Pairing a Small Binder with a Strand of a Ribonuclease H-like Protein

The most distinctive feature of this site is a tryptophan on a strand of the target, a broad aromatic surface beside a helix rich in greasy side chains. The target is a ribonuclease H-like protein from the spider Stegodyphus dumicola, and the sequence shown may be one domain of it. Every structure and every binding outcome described here was computed by a model; none was measured in a laboratory.

Target sequence: MSQDLRVRDTGGANTISIFTDGSKINEEAGCAFISHYHDKVLETWKGYLGLNRSVFQAEAVALRQAITAAMKFVDQEVCIFSDSQSAIFALRDPFHPSPIIADIQCLLKENAHDCNIQILWIKAHVGHRGNEDADTLAKEAAKNIGAQDVQIPLPKSYLKRVCRIKSQQQWQEERGMGLYIARP

Starting binder, 67 residues: MSDLFDNSALILQIANGRLTALAFDDAVVRVLSYTREELEAMRRRGEKPPGFSDEDLRRAFRLFEEQ

The predicted pose of the binder on its target:
């Protein structure tokens, strides 16, 4: 078993490091990334997803945006860090139902030979400054502070719940009014 | 360290004699791209792409043959 501590422990002497995170505050979702080179911030990005989007969607959008940003670096190693096991595990499933995961897989499929990208899972709350900065930016993004609007569809689970509630309300109104209207 | 992944690969595409894949190893996802010729040379040397199982490699060559 070979262990390469420099690959694991570094944003790299010549490596660009991109930390991603997603957050949800008061039912509003936001996401962000922050990139570093030689321990200096290169770029930050904040995306506001809005009401009733999931944390998974926020984390996946942050990954998609980070991967897109990484592809502009030719002949440069880019390490993208995420603390989301669920988003990273989703990349293993070629039939994953999320269109955001499908977008990521498509981006990587189309550009793999032109890029040098690794995606690394990191444990939250272990003192990585970049991960803490990304968390702060994602929380700002969820409050729509200096964030770009990101158009993403409502999650399937939310839509199912709304449809069920509307059906229940309609049935209750029909019974409460004494009406018997058959639905086809 | 967490055993997030057992060495495995997801083949995203085989097109124009080139395989693209994601390799999952420990806590790392690597983006990989190889021509058929590169994979054949690796196999002759007794080597595999990082994170590929023997089954992943057999599947890759089977998919090339289906092109």
């Amino acid at each position: 078993m070979s262990q390469d501590l420099r690959v694991r422990d570094t944003g790299g002497a010549n490596t660009i490091s991109i930390f991603t995170d997603g957050s949800k505050i008061n039912e509003e979702a936001g996401c962000a990334f922050i990139s570093h080179y030689h321990d200096k911030v290169l770029e930050t990005w904040k995306g506001y997803l809005g009401l009733n989007r999931s944390v998974f969607q926020a984390e996946a959008v942050a990954l998609r945006q980070a991967i897109t940003a990484a592809m502009k670096f030719v002949d440069q190693e880019v390490c993208i860090f995420s603390d989301s096991q669920s988003a990273i595990f989703a990349l293993r499933d070629p039939f994953h139902p999320s269109p955001i995961i499908a977008d990521i897989q498509c981006l990587l499929k189309e550009n793999a030979h032109d890029c040098n990208i690794q995606i690394l899972w990191i444990k939250a709350h272990v003192g990585h400054r970049g991960n803490e900065d990304a968390d702060t930016l994602a929380k700002e993004a969820a409050k729509n502070i200096g964030a770009q609007d990101v158009q993403i569809p409502l999650p399937k689970s939310y839509l199912k719940r709304v449809c069920r509630i509307k059906s229940q309300q309609q049935w209750q109104e029909e019974r409460g009014m004494g009406l018997y209207i058959a639905r086809p | 360290m967490s055993d997030l992944f057992d060495n495995s690969a997801l083949i995203l595409q085989i097109a124009n004699g080139r395989l693209t894949a994601l390799a999952f190893d420990d806590a790392v996802v690597r983006v990989l791209s190889y021509t058929r010729e590169e994979l054949e040379a690796m196999r002759r040397r007794g080597e595999k792409p990082p994170g590929f199982s023997d089954e992943d490699l057999r599947r890759a060559f089977r998919l090339f043959e289906e092109q």

The tryptophan is target Trp121, and the strand runs back from it through Leu120, Ile119 and Gln118 to Ile117. In the starting model the binder laid its third strand alongside, with backbone hydrogen bonds from binder Ala27 to target Trp121, Val29 to Ile119 and Val31 to Ile117. Around that pairing, binder Leu4 and Phe5 covered target Gln85, Ile88, Phe89, Arg92 and Trp121, while the binder's first two strands lay over a second helix near target Leu108, Lys109 and Ala112. Each step below was compared with the template, the best design up to that point, and only a substitution set that outperformed it was carried forward.

The first step paired Leu12→Tyr with Phe24→Val on the binder. Together they were predicted to be strongly harmful, and the template stayed as it was. Leu12, on the first strand, had rested against target Leu108 and Lys109; Phe24, on the second, had covered target Leu91 and Arg92. The model could not place the changed binder reliably, so there were no new contacts to read. One substitution enlarged a side chain and the other shrank one, and either change of size may have upset the fit; the pair does not say which.

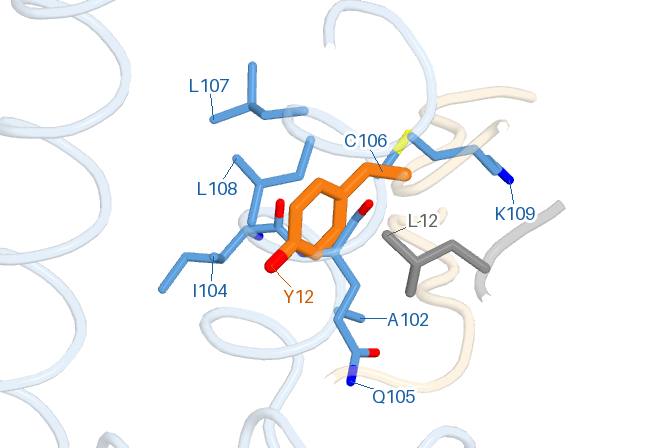
Close-up of Leu12→Tyr laid onto the earlier design's pose, old side chain gray, new one orange and target residues blue, including Leu108 and Lys109. In every panel, a dashed line is a polar contact in that particular model; only those that persist from model to model count as bonds in the text.

The second step combined Phe24→Leu with Ser33→Thr. Predicted affinity decreased greatly, and the template was kept. Phe24 had offered an aromatic ring to target Leu91 and Arg92, and Ser33, on the third strand, had sat against target Ala112 and His113. Again no dependable placement emerged. Leucine is still hydrophobic but lacks the flat ring, while threonine is slightly bulkier than serine; either could have mattered, and the step does not separate them.

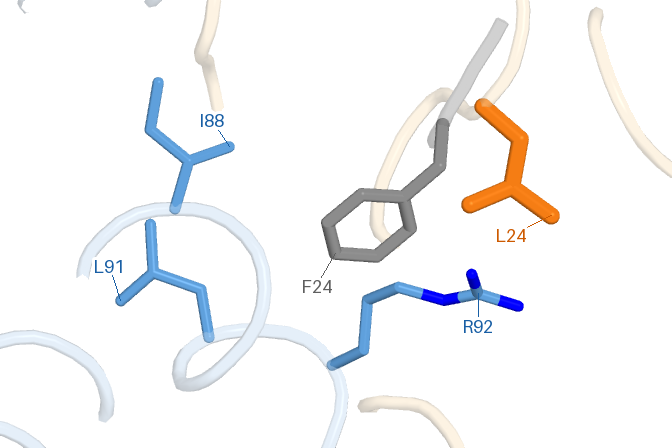
Close-up of Phe24→Leu laid onto the earlier design's pose, with target Ile88, Leu91 and Arg92.

Next came Phe5→Trp together with Leu32→Asn. This pair underperformed the template by a wide margin in silico and was dropped. Binder Phe5, in the loop before the first strand, had nestled among target Ile88, Phe89 and Arg92, whereas Leu32 had only a marginal contact with target Ala112. The modelled position of the new binder was too uncertain to interpret. Tryptophan may have been too large for the space phenylalanine filled, but the polar asparagine is an equally open suspect.

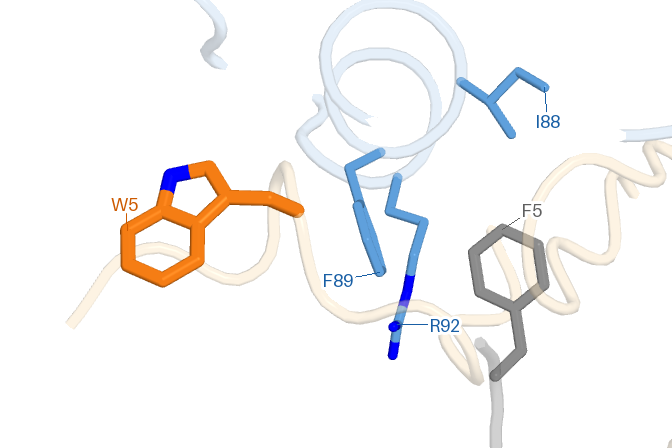
Close-up of Phe5→Trp laid onto the earlier design's pose, with target Ile88, Phe89 and Arg92.

In the fourth step, Arg18→Gly and Leu22→Met were made on the binder's second strand. The modelled interface deteriorated severely, so the template did not change. Arg18 had reached target His113, and Leu22 had pressed against target Leu108. Glycine has no side chain with which to make the first of those contacts, which is a plausible part of the loss. Methionine remains hydrophobic, but its share cannot be judged from a joint result.

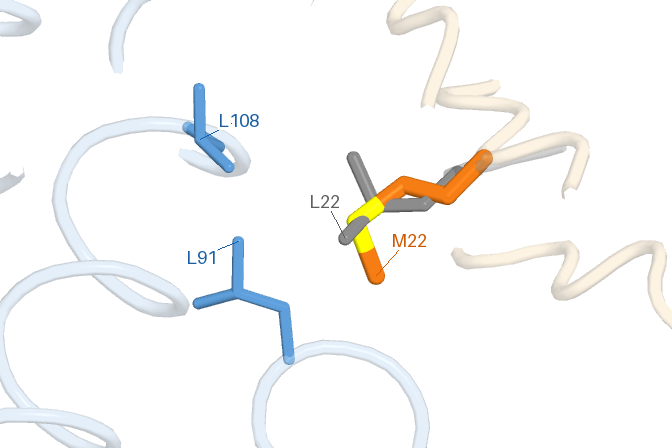
Close-up of Leu22→Met, with target Leu91 and Leu108.

The fifth step was a single substitution, Val29→Leu, in the middle of the binder's third strand. It was predicted to be strongly harmful, and the template held. Val29 paired with target Ile119 through its backbone and also touched it with its side chain. Leucine is just as hydrophobic, only larger, yet the model lost any firm placement of the binder. The likeliest inference is that there was little spare room at this point.

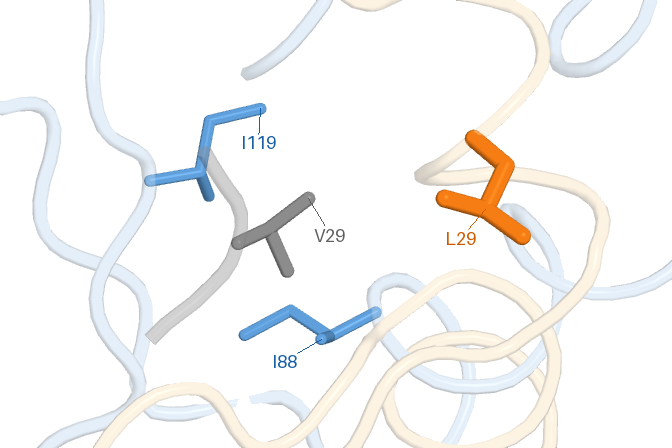
Close-up of Val29→Leu laid onto the earlier design's pose, with target Ile88 and Ile119.

The sixth step, Thr20→Ile, also stood alone. Predicted affinity fell by a large margin, and the template remained in place. Thr20, on the second strand, had lain against target Ala112. Isoleucine is bulkier and fully hydrophobic, and with it the model gave no trustworthy arrangement. Added bulk facing the helix may have been the trouble, though without a readable interface this stays a guess.

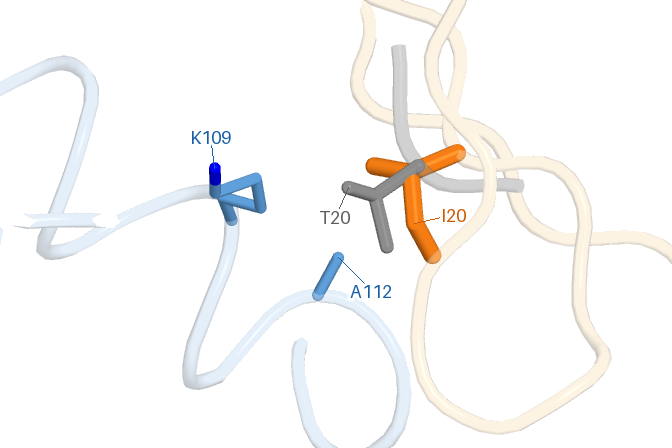
Close-up of Thr20→Ile, with target Lys109 and Ala112.

The seventh step brought Leu12→Trp and Val29→Tyr together. The combination was far behind the template in silico and was not kept. Leu12 had covered target Leu108 and Lys109, and Val29 had both paired with and touched target Ile119. Both replacements were much larger aromatics, and no settled pose resulted. Crowding is a reasonable inference, and at position 29 it agrees with the earlier result for leucine, but this step alone cannot divide the blame.

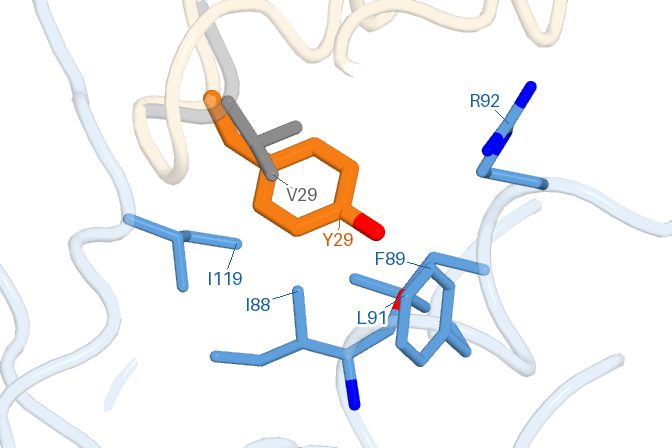
Close-up of Val29→Tyr laid onto the earlier design's pose, with target Ile88, Phe89, Leu91, Arg92 and Ile119.

The eighth step was Ser2→Tyr, near the binder's start. It was predicted to be strongly harmful, and the template was left alone. Ser2 sat in a flexible-looking stretch of loop and had no steady contact with the target, so no lost contact accounts for the drop. The placement became unreliable, and the contacts do not explain why.

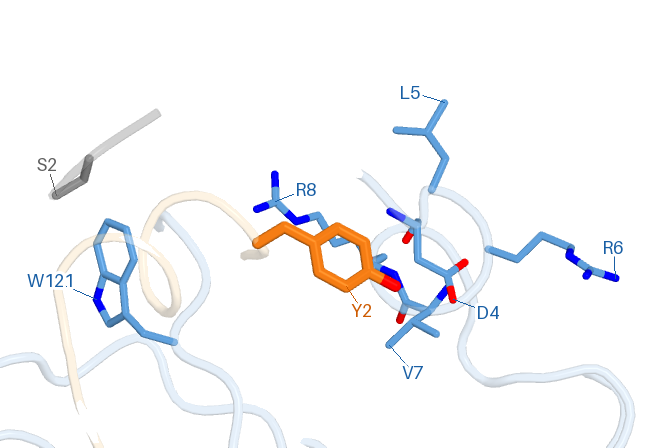
Close-up of Ser2→Tyr laid onto the earlier design's pose, with target residues from Asp4 to Arg8 and Trp121.

The ninth step returned to the loop with Phe5→Leu on its own. It was predicted to be harmful, a clear decline though not among the largest, and the template was retained. This time the interface could be read. Phe5 had touched target Ile88, Phe89 and Arg92; Leu5 kept only a faint contact with Arg92, and neighbouring binder Leu4 lost its contact with target Gln85. Leucine, smaller and without a ring, probably could not fill the space that phenylalanine had occupied.

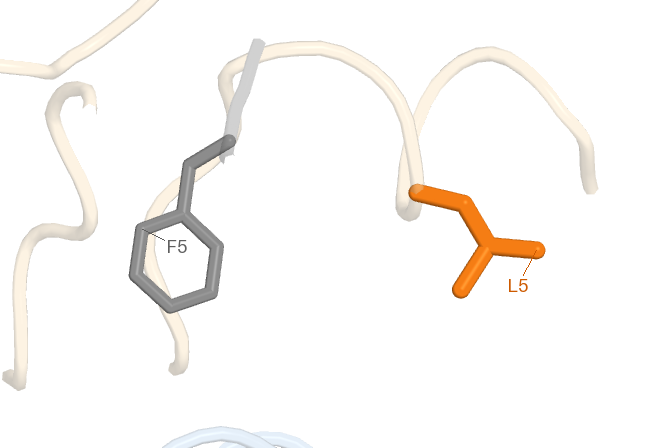
Close-up of Phe5→Leu, with the old binder laid onto the new pose; no target residue is close enough to be drawn.

In the tenth step, Gln13→Tyr was joined with Val29→His. Predicted affinity decreased greatly, and the template carried on unchanged. Gln13, on the first strand, had rested on target Lys109, while Val29 had its backbone and side-chain contacts with target Ile119. The binder could not be placed with confidence. Histidine is larger and more polar than valine, a poor match for isoleucine, but the bulky tyrosine at position 13 may have contributed as well.

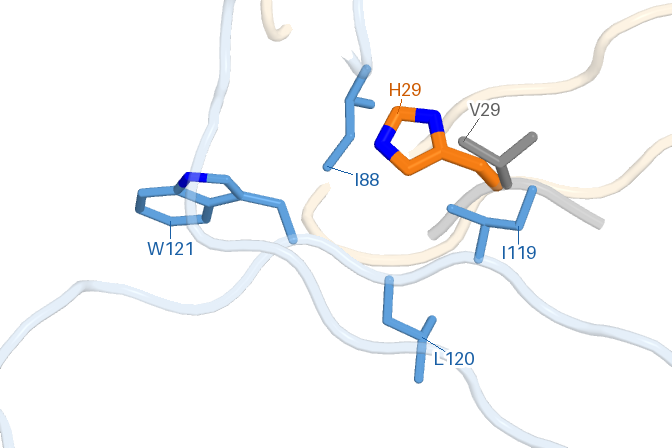
Close-up of Val29→His, with target Ile88, Ile119, Leu120 and Trp121.

The eleventh step trimmed a side chain on the third strand, Val28→Ala. The modelled interface deteriorated by a large margin, and the template stood. Val28 had covered target Leu120. Alanine is hydrophobic too, but shorter, and the placement came apart in the model. A reasonable inference is that this position needed more side chain than alanine provides.

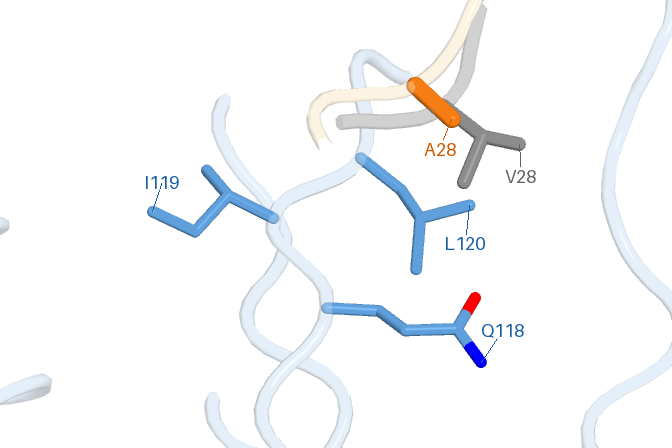
Close-up of Val28→Ala, with target Gln118, Ile119 and Leu120.

The twelfth step combined Thr20→Ala with Val28→Arg. The pair was predicted to be very helpful, far outperforming the template, and both substitutions were carried forward. Arg28 kept the contact with target Leu120 and added a hydrogen bond to target Gln118, while Ala20 shifted its contact from target Ala112 to Lys109. Val29 lost its side-chain contact with target Ile119. Arginine is long enough to cover a greasy residue and polar enough to bond with glutamine, which plausibly helped, but the two substitutions were not tested apart.

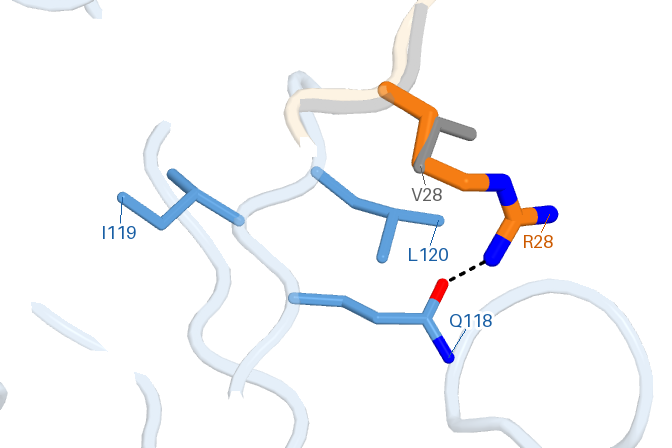
Close-up of Val28→Arg, with target Gln118, Ile119 and Leu120.

With Ala20 and Arg28 now in the template, the thirteenth step made Arg18→Glu and Phe24→Leu. The pair was predicted to be strongly harmful and was set aside. Arg18 had lain against target His113, and Phe24 against target Leu91 and Arg92. No reliable pose followed. Glutamate reverses the charge at position 18, and leucine removes a ring at position 24; either may have hurt, and the result does not isolate one.

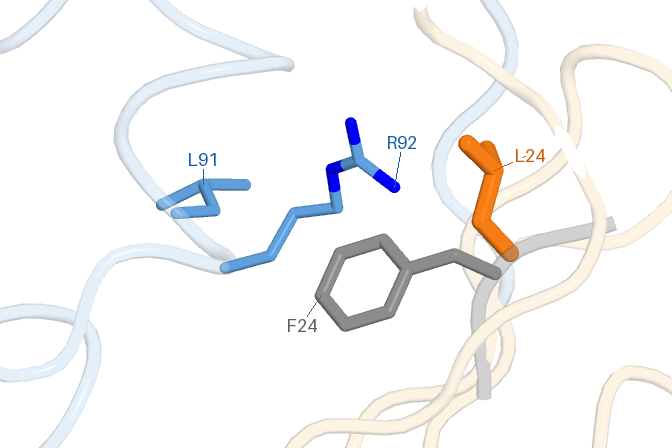
Close-up of Phe24→Leu, with target Leu91 and Arg92.

The fourteenth step was Gln13→Gly alone. The modelled interface improved plainly, and Gly13 joined the template. Gln13 had rested on target Lys109, and glycine, with no side chain, kept only a trace of that contact. Its neighbours gained instead: binder Leu12 now touched target Gln105, and binder Ala15 touched target Lys109 and Glu110. Removing the glutamine side chain may have let this strand sit closer to the helix.

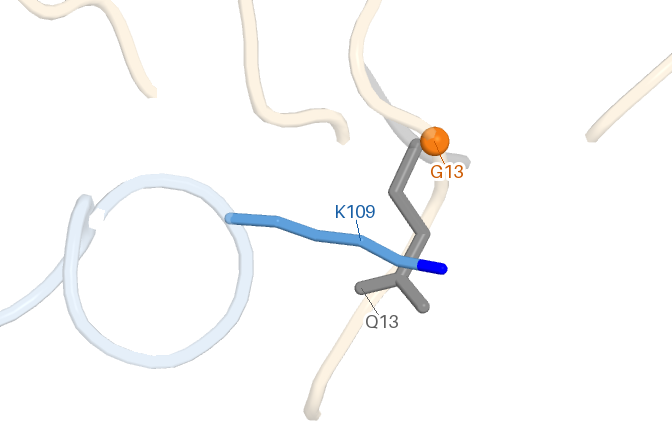
Close-up of Gln13→Gly, with target Lys109.

The fifteenth step paired Leu10→Phe with Phe24→Leu. Together they were predicted to be neutral, performing about as well as the template, which was therefore kept. Phe10 held the contacts of Leu10 with target Arg92 and Pro94 and added Leu91, while Leu24 gave up Leu91 and kept Arg92. Elsewhere, Leu4 gained target Phe89, Leu22 exchanged target Leu108 for Leu91, and Val29 lost its side-chain contact with Ile119. The new ring at position 10 may have made up for the one removed at 24.

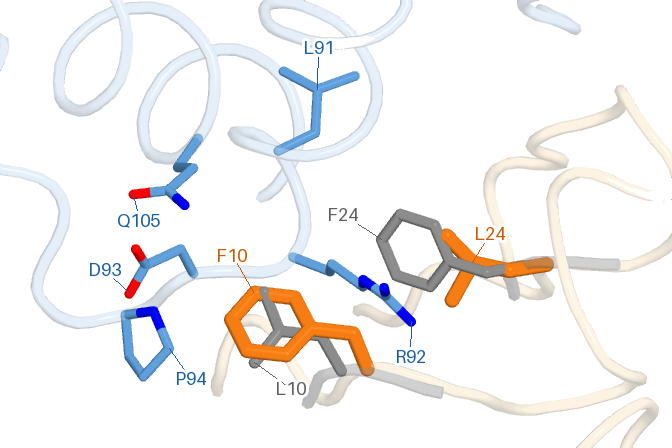
Close-up of Leu10→Phe and Phe24→Leu, with target residues from Leu91 to Pro94 and Gln105.

The overall best was thus the design from the fourteenth step: the starting binder with Gln13→Gly, Thr20→Ala and Val28→Arg. Its predicted affinity was far better than that of the start, and its interface was modelled with confidence.

Final binder: MSDLFDNSALILGIANGRLAALAFDDARVRVLSYTREELEAMRRRGEKPPGFSDEDLRRAFRLFEEQ

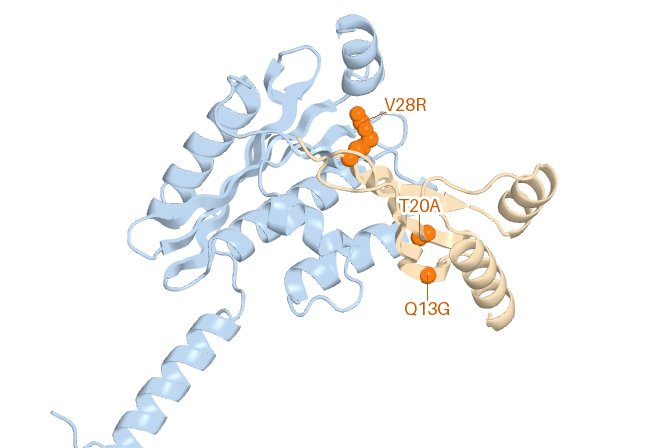
The whole final complex, target pale blue and binder pale orange, with the side chains that differ from the start shown as orange spheres.

What this target wants, as far as the predictions go, is a strand laid along its own strand from Ile117 to Trp121, held by the backbone of binder residues 27, 29 and 31. Position 29 favored valine: leucine was harmful alone, and tyrosine and histidine failed in pairs. Position 28 favored a side chain long enough to cover Leu120 and polar enough at its end to meet Gln118. Alanine was too little there, while arginine's success came jointly with Ala20.

Facing the second helix, the predictions favored small residues at positions 13 and 20. Glycine at 13 helped by itself, isoleucine at 20 hurt by itself, and alanine at 20 shared its credit with Arg28. Leucine at 12 is best kept, since both larger aromatics there failed, though always in company. Arginine at 18, near His113, is also the safer choice; glycine and glutamate were tried only in losing pairs.

Around Leu91, Arg92 and Pro94, the binder needs hydrophobic cover from positions 5, 10 and 24. Phenylalanine suited position 5 better than leucine did, and tryptophan there remains unresolved. At 24, leucine was tolerated when position 10 became phenylalanine, but it appeared in losing pairs otherwise. The predictions advise against extra bulk at 20 and 29, against shortening 28, and against tyrosine at position 2, for reasons the contacts do not reveal.